The binder, a nanobody, covered a mixed surface on a polymerase beta nucleotidyltransferase domain-containing protein from Bacteroidota. Strands and loops of this target presented aliphatic and aromatic side chains alongside several aspartates, while its helices added further nonpolar and charged groups.

Target sequence: MKELRLDIKPRAHITRYVFGSAVYSDTPSDIDVAIIYDRQYVSVEDAIAYRRALVNEMRVLNSMMIDAILLSMEEEMEMAFLENAKYLAF

Starting nanobody sequence: QVQLQESGGGLVQAGGSLRLSCAASGTIVSFNMVGWYRQAPGKEREFVATIVGRTNTFYADSVKGRFTISRDNAKNTVYLQMNSLKPEDTAVYYCAVKANPGSTPTYWGQGTQVTVSS

Folding the sequences together gives this model.
Amino acid sequence: MKELRLDIKPRAHITRYVFGSAVYSDTPSDIDVAIIYDRQYVSVEDAIAYRRALVNEMRVLNSMMIDAILLSMEEEMEMAFLENAKYLAF
Amino acid sequence: QVQLQESGGGLVQAGGSLRLSCAASGTIVSFNMVGWYRQAPGKEREFVATIVGRTNTFYADSVKGRFTISRDNAKNTVYLQMNSLKPEDTAVYYCAVKANPGSTPTYWGQGTQVTVSS
């Protein structure tokens, strides 16, 4: 597993996960992130801003391309992404 | 803003193959996440396969080794190649896309019926 700089400021009601080749490859070309937010407590606009800040910060910390998908909890339930992806929470 | 149309469903014998297509129209988009889901009568919709970002693919355990998700971005189309079909694969198959990272709606197709006879 690649050693990654994942010291990213947390936010209540938002969870973040690394998935894809960065979880299981020594030579990933990018870092894939899933960001899940609870719409009851975090507006869509704030979730979008959080994603932007996370992408910028992770890109600087790791010198790698960051691909981040943003899902509400309801979208995650519909798409079942986390149930079917290998990931690491951070 | 994005419209999805599934095609390629039908009736097939067990052991056979089908290829489903999901064509996106409307605004030209770069697919961020595309998935295939299925719902059999009387059951909850379940995950089948997804392609996320440029190269990440994931499959439900029940279809691994038999189904392959792929896409052709030039045609705004996603495919599900289904081989070695079993009667338990009988369901309505839906595609879903999240076209942009900041998009609030996930877009869903209308579904296409797949029926596998024993």

At the start, target residues F19, I69, L71, M79 and F81 made up much of the nonpolar surface in contact. Of the nanobody's three binding loops, CDR1 lay against target I69, M79 and F81, CDR2 reached target F19, D30 and D32, and CDR3 met the helices bearing target V44, R51 and E75. Below, residues belong to the binder unless marked as the target's. All structures and outcomes here were computed, and none was measured.

## Round 1: V52H, R54Q and N56D

The modeled complex suggested that V52H, R54Q and N56D together loosened binding relative to the starting design, which remained the running best. In CDR2, V52 had rested against target F19 and F81, R54 had formed a salt bridge with target D30, and N56 had hydrogen-bonded to target D32. The replacements could not be placed reliably, but removing a positive charge and adding a negative one beside aspartates was plausibly unfavorable.

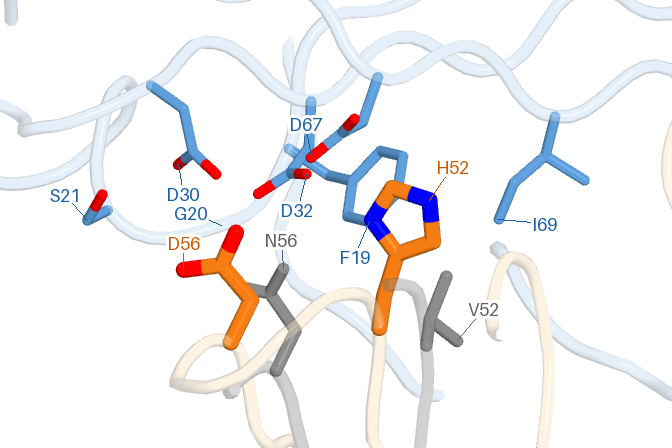
N56D and V52H are shown with old side chains in gray, new ones in orange, and target residues including F19, D30 and D32 in blue. Each close-up shows one of several predicted models, with close polar atoms joined by dashes; the text follows the consensus of the predictions, so the two can differ.

## Round 2: M33I

The M33I variant was predicted to associate less readily than the running best. M33, in CDR1, had touched target I69, M79 and F81. Isoleucine is also hydrophobic, but it branches near the backbone and may have fitted less well than flexible methionine. No dependable pose was available to check this idea.

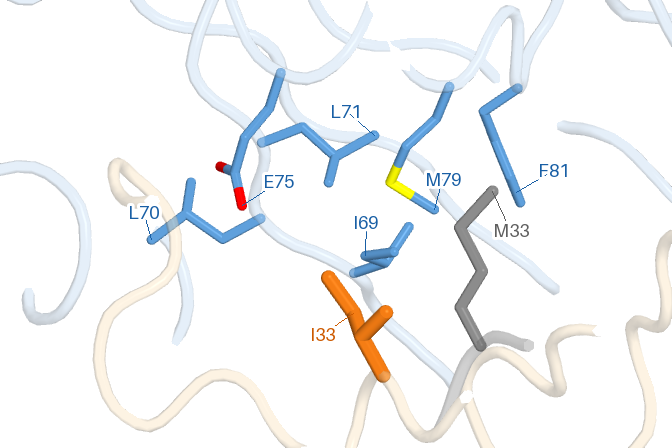
M33I is shown with target I69, L71, M79 and F81.

## Round 3: T106I

One would expect the T106I variant to bind more tightly than the running best, and the mutation was carried forward. In CDR3, threonine had hydrogen-bonded to target E75 and touched target M79. Isoleucine gave up that bond but lay against target E75, E78 and M79, while framework residue W108 gained packing and a hydrogen bond with target E78.

Even glutamate offers nonpolar carbons along its side chain, so broader packing may explain the gain. It apparently outweighed the loss of M33's contact with target I69 and of R54's bridge to target D30.

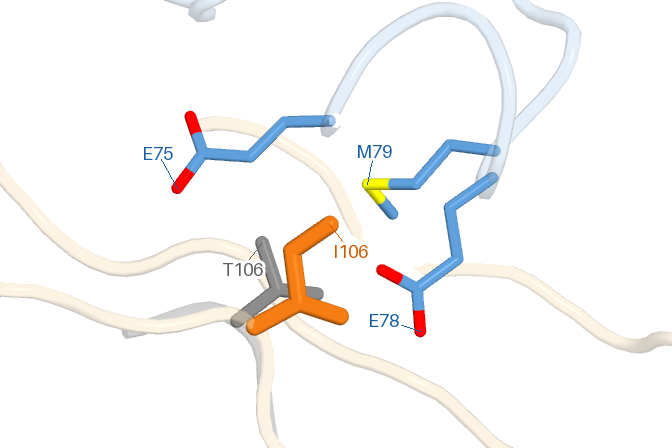
T106I is shown with target E75, E78 and M79.

## Round 4: F58M, K98P and I106L

With F58M, K98P and I106L, predicted binding went down. At position 58 in CDR2, methionine kept contact with target F81 and A85 but lost target F19. At position 98 in CDR3, proline touched target L71 and M79 but could not replace lysine's salt bridge to target E75. L106 retained isoleucine's partners. The missing aromatic contact and charge pair were both plausible causes.

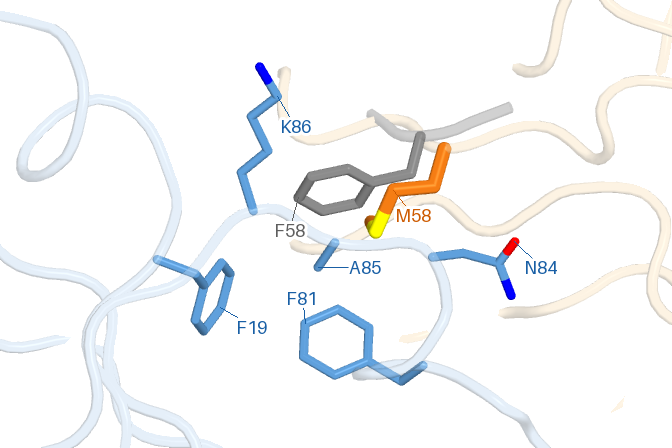
F58M is shown with target F19, F81 and A85.

## Round 5: K98F, P101F and G102N

Modeling suggested that the CDR3 mutations K98F, P101F and G102N greatly loosened binding compared with the running best. K98 had paired with target E75, P101 had leaned on target R51 and L70, and G102 had grazed target V44 and I48. The new arrangement was uncertain. Phenylalanine could not have preserved the salt bridge, although its share of the loss was not isolated.

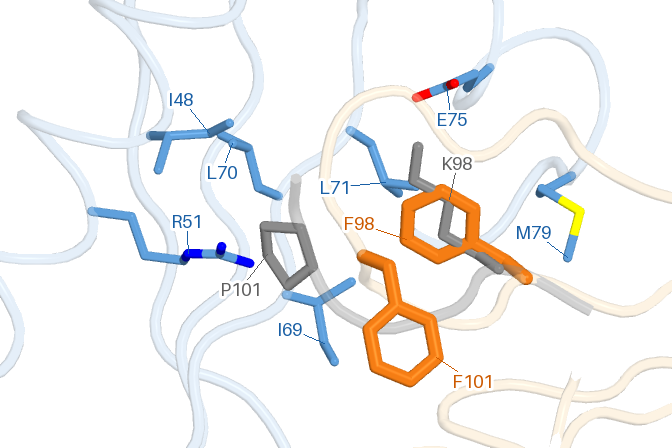
K98F and P101F are shown with target R51, L70, L71 and E75.

## Round 6: M33K, V52K and K98D

The variant carrying M33K, V52K and K98D was predicted to associate far less readily than the running best. It yielded no trustworthy pose, so any explanation rested on the earlier contacts. Lysines replaced side chains that had covered nonpolar target F19, I69, M79 and F81, where burying a charge would be costly. Aspartate at position 98 also reversed the charge facing target E75.

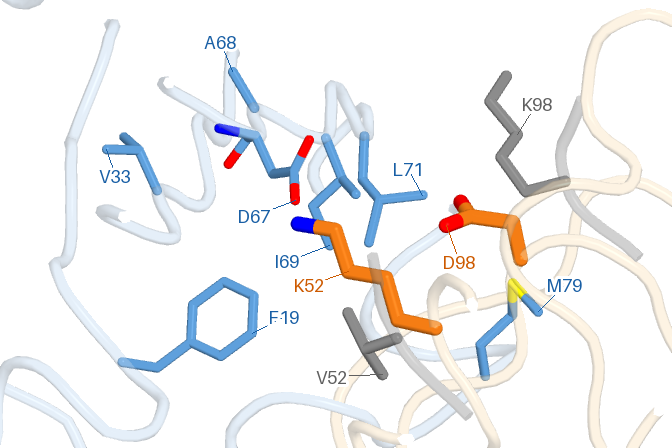
K98D and V52K are shown with target F19, I69, L71 and M79, with the variant laid onto the earlier design's pose.

## Round 7: G53R, F58L and G102L

One would expect G53R, F58L and G102L together to give weaker binding than the running best. G53, in CDR2, had only brushed target D67 and I69, and G102 had been similarly peripheral, whereas F58 had packed against target F19, F81 and A85. Losing that ring or accommodating a bulky arginine might have been costly, but the new side chains could not be located with confidence.

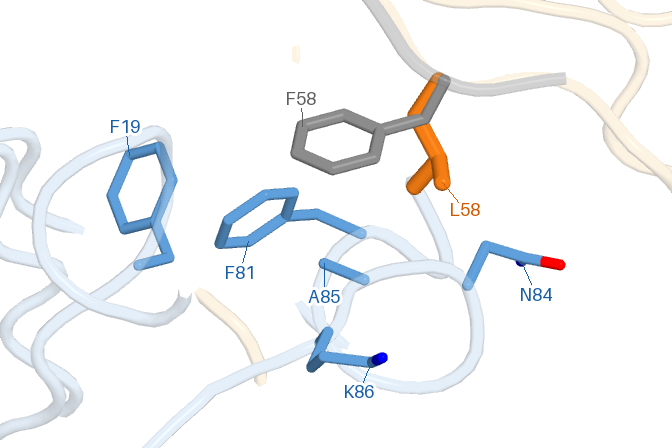
F58L is shown with target F19, F81 and A85, with the variant superimposed on the earlier design's pose.

## Round 8: R54N, N56H and G102F

For R54N, N56H and G102F, computed binding fell sharply. In the running best, R54 formed a salt bridge with target D67, while N56 touched target F19 and hydrogen-bonded to target D32. The variant's contacts were unresolved. Disturbing the partners of these aspartates offered one explanation, and crowding by phenylalanine at position 102 offered another.

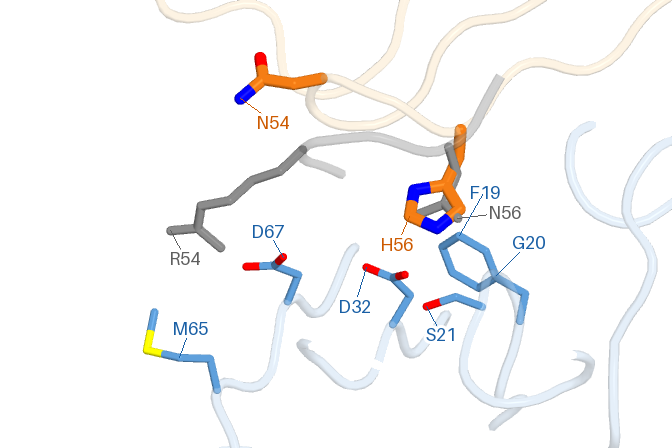
N56H and R54N are shown with target F19, D32, M65 and D67.

## Round 9: V52R, R54Q and K98N

The model suggested that V52R, R54Q and K98N loosened binding greatly relative to the running best. Neutral amides replaced the positive partners of target D67 and E75, and arginine replaced a valine nestled against target F19, I69 and F81. Any of these could have contributed, and no reliable pose emerged to distinguish them.

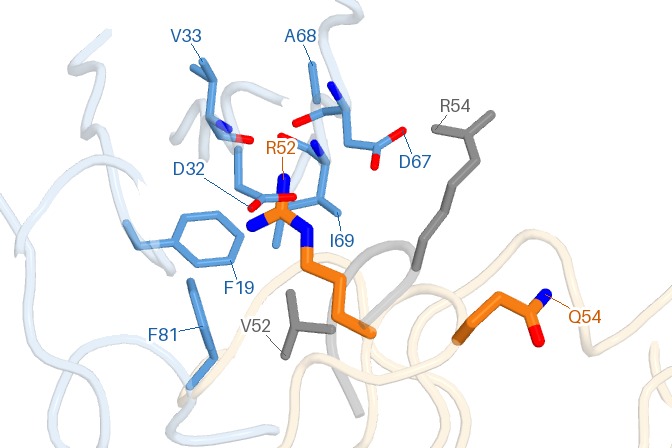
V52R and R54Q are shown with target F19, D67, I69 and F81, with the variant laid onto the earlier design's pose.

## Round 10: F58Y, N100E and G102L

The F58Y, N100E and G102L variant was predicted to associate far more readily, and it became the running best. Y58 preserved the ring's contacts with target F19, F81 and A85 and added a hydrogen bond to the backbone of target G20. Where glycine had scarcely reached the surface, L102 packed against target I48, R51 and L70. Position 100, previously without a steady contact, now grazed target R51, which P101 no longer touched.

The added hydrogen bond and nonpolar packing were both plausible contributors, but neither was isolated. G102L had also appeared in round 7, which illustrated how little a combined result can say about one mutation.

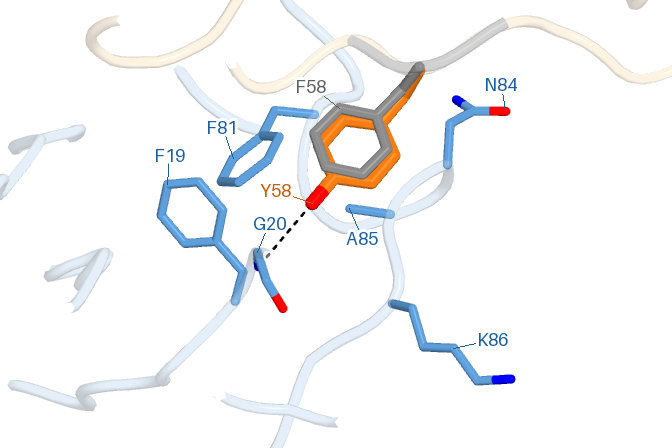
F58Y is shown with target F19, G20, F81 and A85.

## Round 11: R54L, S103Y and I106L

One would expect the R54L, S103Y and I106L variant to bind much more weakly than the running best. R54 had bridged to target D30, touched target M65 and D67, and made a backbone hydrogen bond to the latter. L54 made no lasting contact. In CDR3, Y103 added target I48 to serine's contact with target V44, and L106 kept the same partners. Loss of the arginine was therefore the most evident suspect, though it was not tested alone.

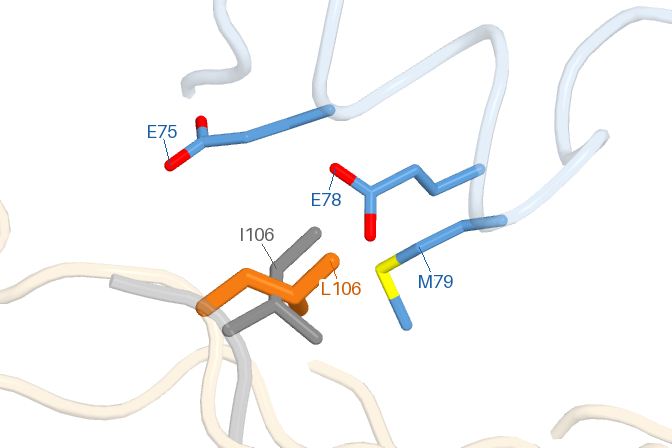
I106L is shown with target E75, E78 and M79.

## Round 12: K98F

With K98F alone, predicted binding dropped steeply. Phenylalanine still packed against target L71 and E75, as lysine had, but the salt bridge to target E75 disappeared. Because the packing partners survived and nothing else was mutated, this comparison pointed to the importance of lysine's charge. It also agreed with the earlier rounds that placed proline, phenylalanine, aspartate or asparagine here.

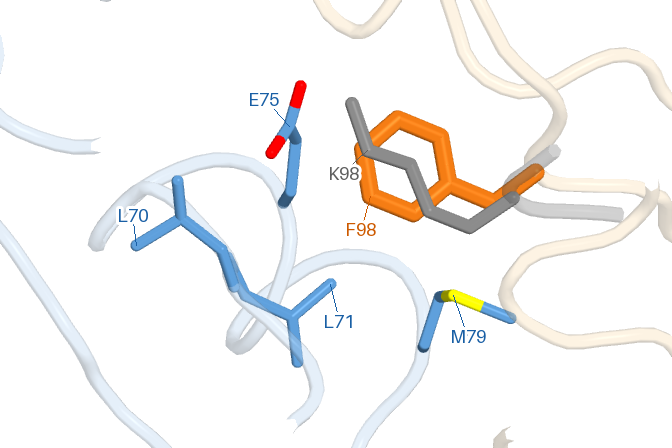
K98F is shown with target L70, L71, E75 and M79.

## Round 13: N32I, Y58E and T104V

The modeled complex suggested that N32I, Y58E and T104V loosened binding compared with the running best. Position 32 in CDR1 still touched target I69, and position 104 in CDR3 still skimmed target E75. E58, however, retained only target A85, losing target F19 and F81 and the hydrogen bond to target G20. R54 also lost its contacts with target D67, and K98 its packing against target E75. Exchanging a ring for a charge beside aromatic residues seemed the likeliest cause.

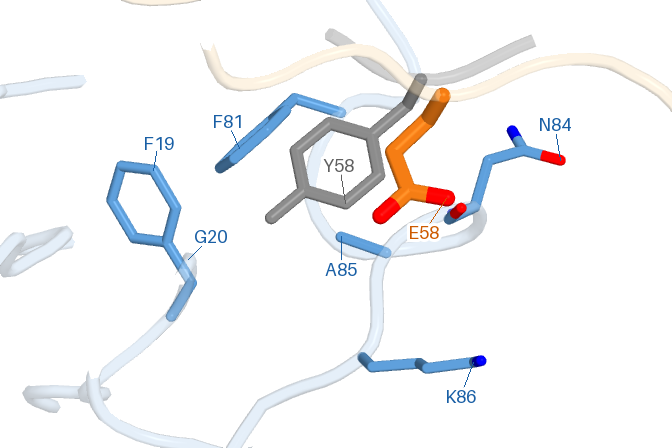
Y58E is shown with target F19, G20, F81 and A85.

## Round 14: T55R

The T55R variant was predicted to associate about as readily as the running best and was not kept. Threonine at this CDR2 position had no stable partner, whereas arginine hydrogen-bonded to target S29 and formed a salt bridge with target D30. These added contacts did not explain the unchanged result. The cost of ordering a flexible side chain and displacing water may have offset them.

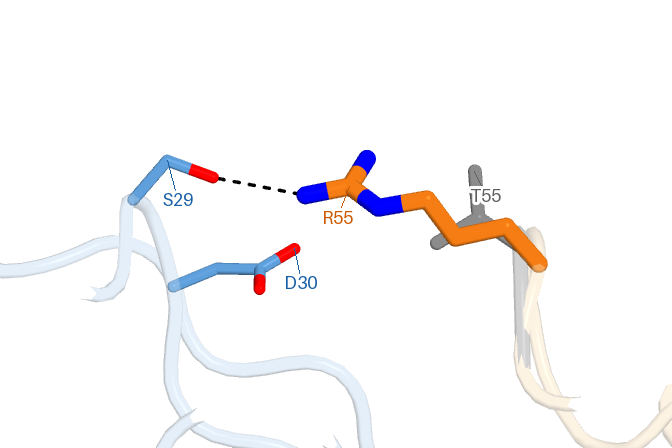
T55R is shown with target S29 and D30.

## Round 15: V52R, S103H and T104V

One would expect V52R, S103H and T104V to give far weaker binding than the running best. V52 had contacted target F19, I69 and F81, S103 had met target V44, and T104 had just reached target E75. The variant's geometry remained uncertain. As in rounds 6 and 9, a long, charged residue at position 52 may have been ill suited to its nonpolar surroundings.

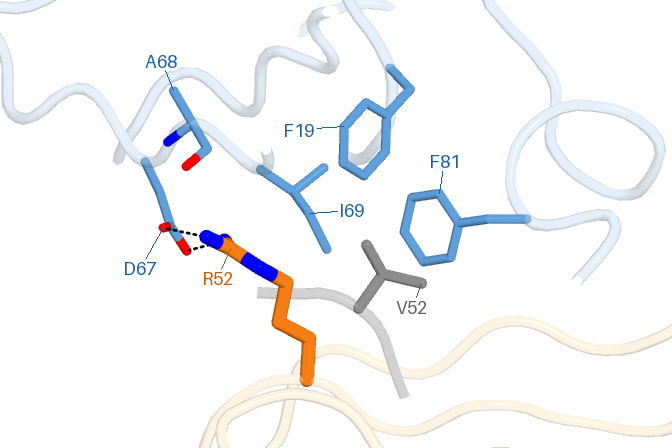
V52R is shown with target F19, D67, I69 and F81.

## Round 16: G53L, T55R and T104S

With G53L, T55R and T104S, predicted binding went up, and all three entered the running best. Unlike glycine, L53 spread across target F19, D32, D67, A68 and I69. R55 bridged to target D30, while S104 remained marginal beside target E75. Elsewhere, M33 gained target I69 and L71, and framework residue F47 gained target A80, although R54 lost its packing and backbone hydrogen bond with target D67.

Since T55R alone had made little difference, filling space with leucine was the likeliest source of the gain. Cooperation among the mutations remained possible.

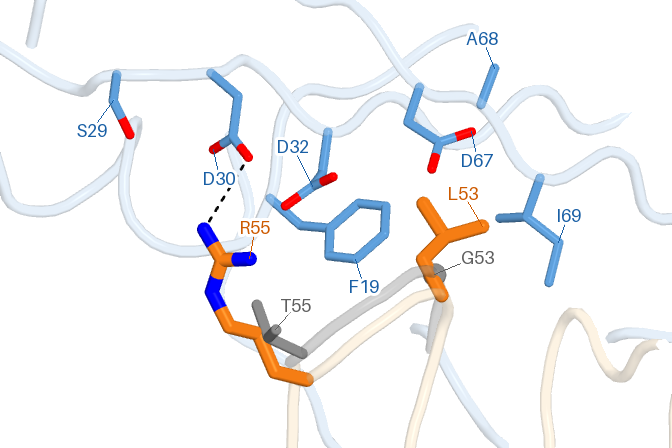
G53L and T55R are shown with target F19, D30, D32, D67 and I69.

## Round 17: M33F

The modeled complex suggested that M33F loosened binding relative to the running best. Phenylalanine kept methionine's contacts with target I69, M79 and F81 but lost target L71, and F47 lost target A80. Taken with M33I, this implied that hydrophobicity was insufficient here and that a slender, flexible chain fitted better than a branch or a ring.

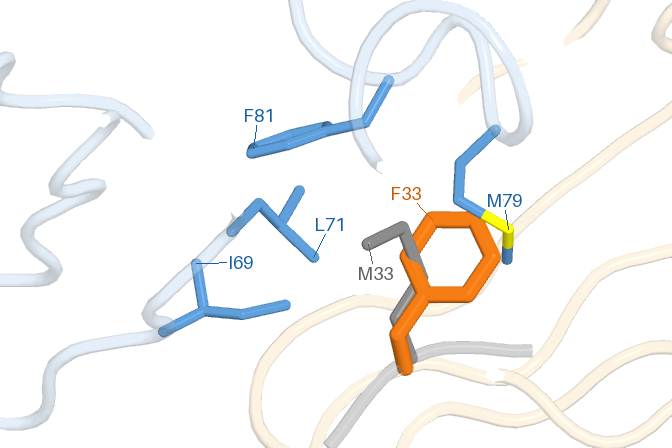
M33F is shown with target I69, L71, M79 and F81.

## Round 18: V52H

The V52H variant was predicted to associate far less readily than the running best. Histidine retained target F19 and I69 and gained a hydrogen bond to target D67, but lost valine's contact with target F81. N32, M33 and F47 lost contacts with target I69, L71 and A80, respectively, while R45, T50 and R54 gained others. A larger, more polar side chain apparently shifted the interface at a cost that the new contacts did not repay.

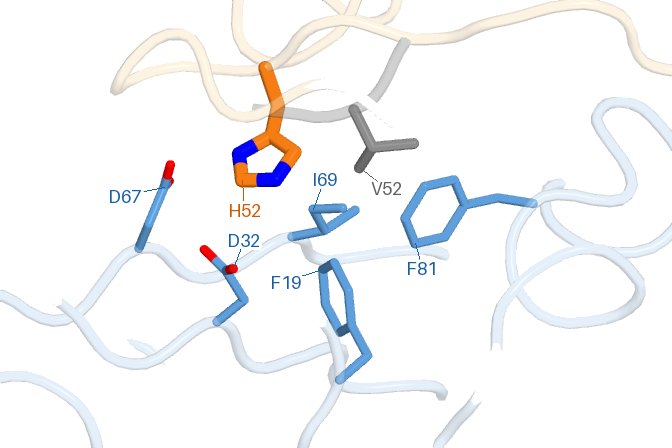
V52H is shown with target F19, D67, I69 and F81.

## The final design and the target's preferences

The best design overall came from round 16. It carried G53L, T55R, F58Y, N100E, G102L, T104S and T106I, had a confidently modeled interface, and was predicted to bind far better than the starting nanobody.

Final sequence: QVQLQESGGGLVQAGGSLRLSCAASGTIVSFNMVGWYRQAPGKEREFVATIVLRRNTYYADSVKGRFTISRDNAKNTVYLQMNSLKPEDTAVYYCAVKAEPLSSPIYWGQGTQVTVSS

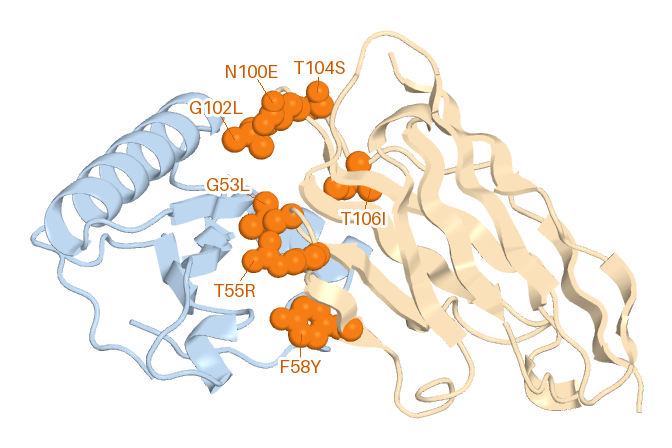
The whole final complex is shown with the target in pale blue, the binder in pale orange, and side chains that differ from the start as orange spheres.

The predictions favored closely fitted coverage of target F19, I69, M79 and F81, supplied by flexible methionine at binder position 33, compact valine at 52, leucine at 53 and an aromatic ring at 58. Tyrosine served at 58, although its hydrogen bond to target G20 was absent from the final model. Toward the helices, they favored aliphatic L102 and I106. Framework residues Y37, F47 and W108 completed the contact surface. Of the retained mutations, only T106I produced a predicted gain when tested alone.

The predictions also favored complementary partners for the target's acidic residues, most clearly K98 for target E75. In the final model, R54 paired with target D67, R55 paired with target D30, and N56 hydrogen-bonded to target D32. Variants fared worse when they removed the positive charge at 54 or 98, put a larger polar or charged residue at 52, replaced methionine at 33, or gave up the ring at 58. Overall, the models favored adding nonpolar packing where small side chains left room, while keeping positive partners for the target's acidic groups.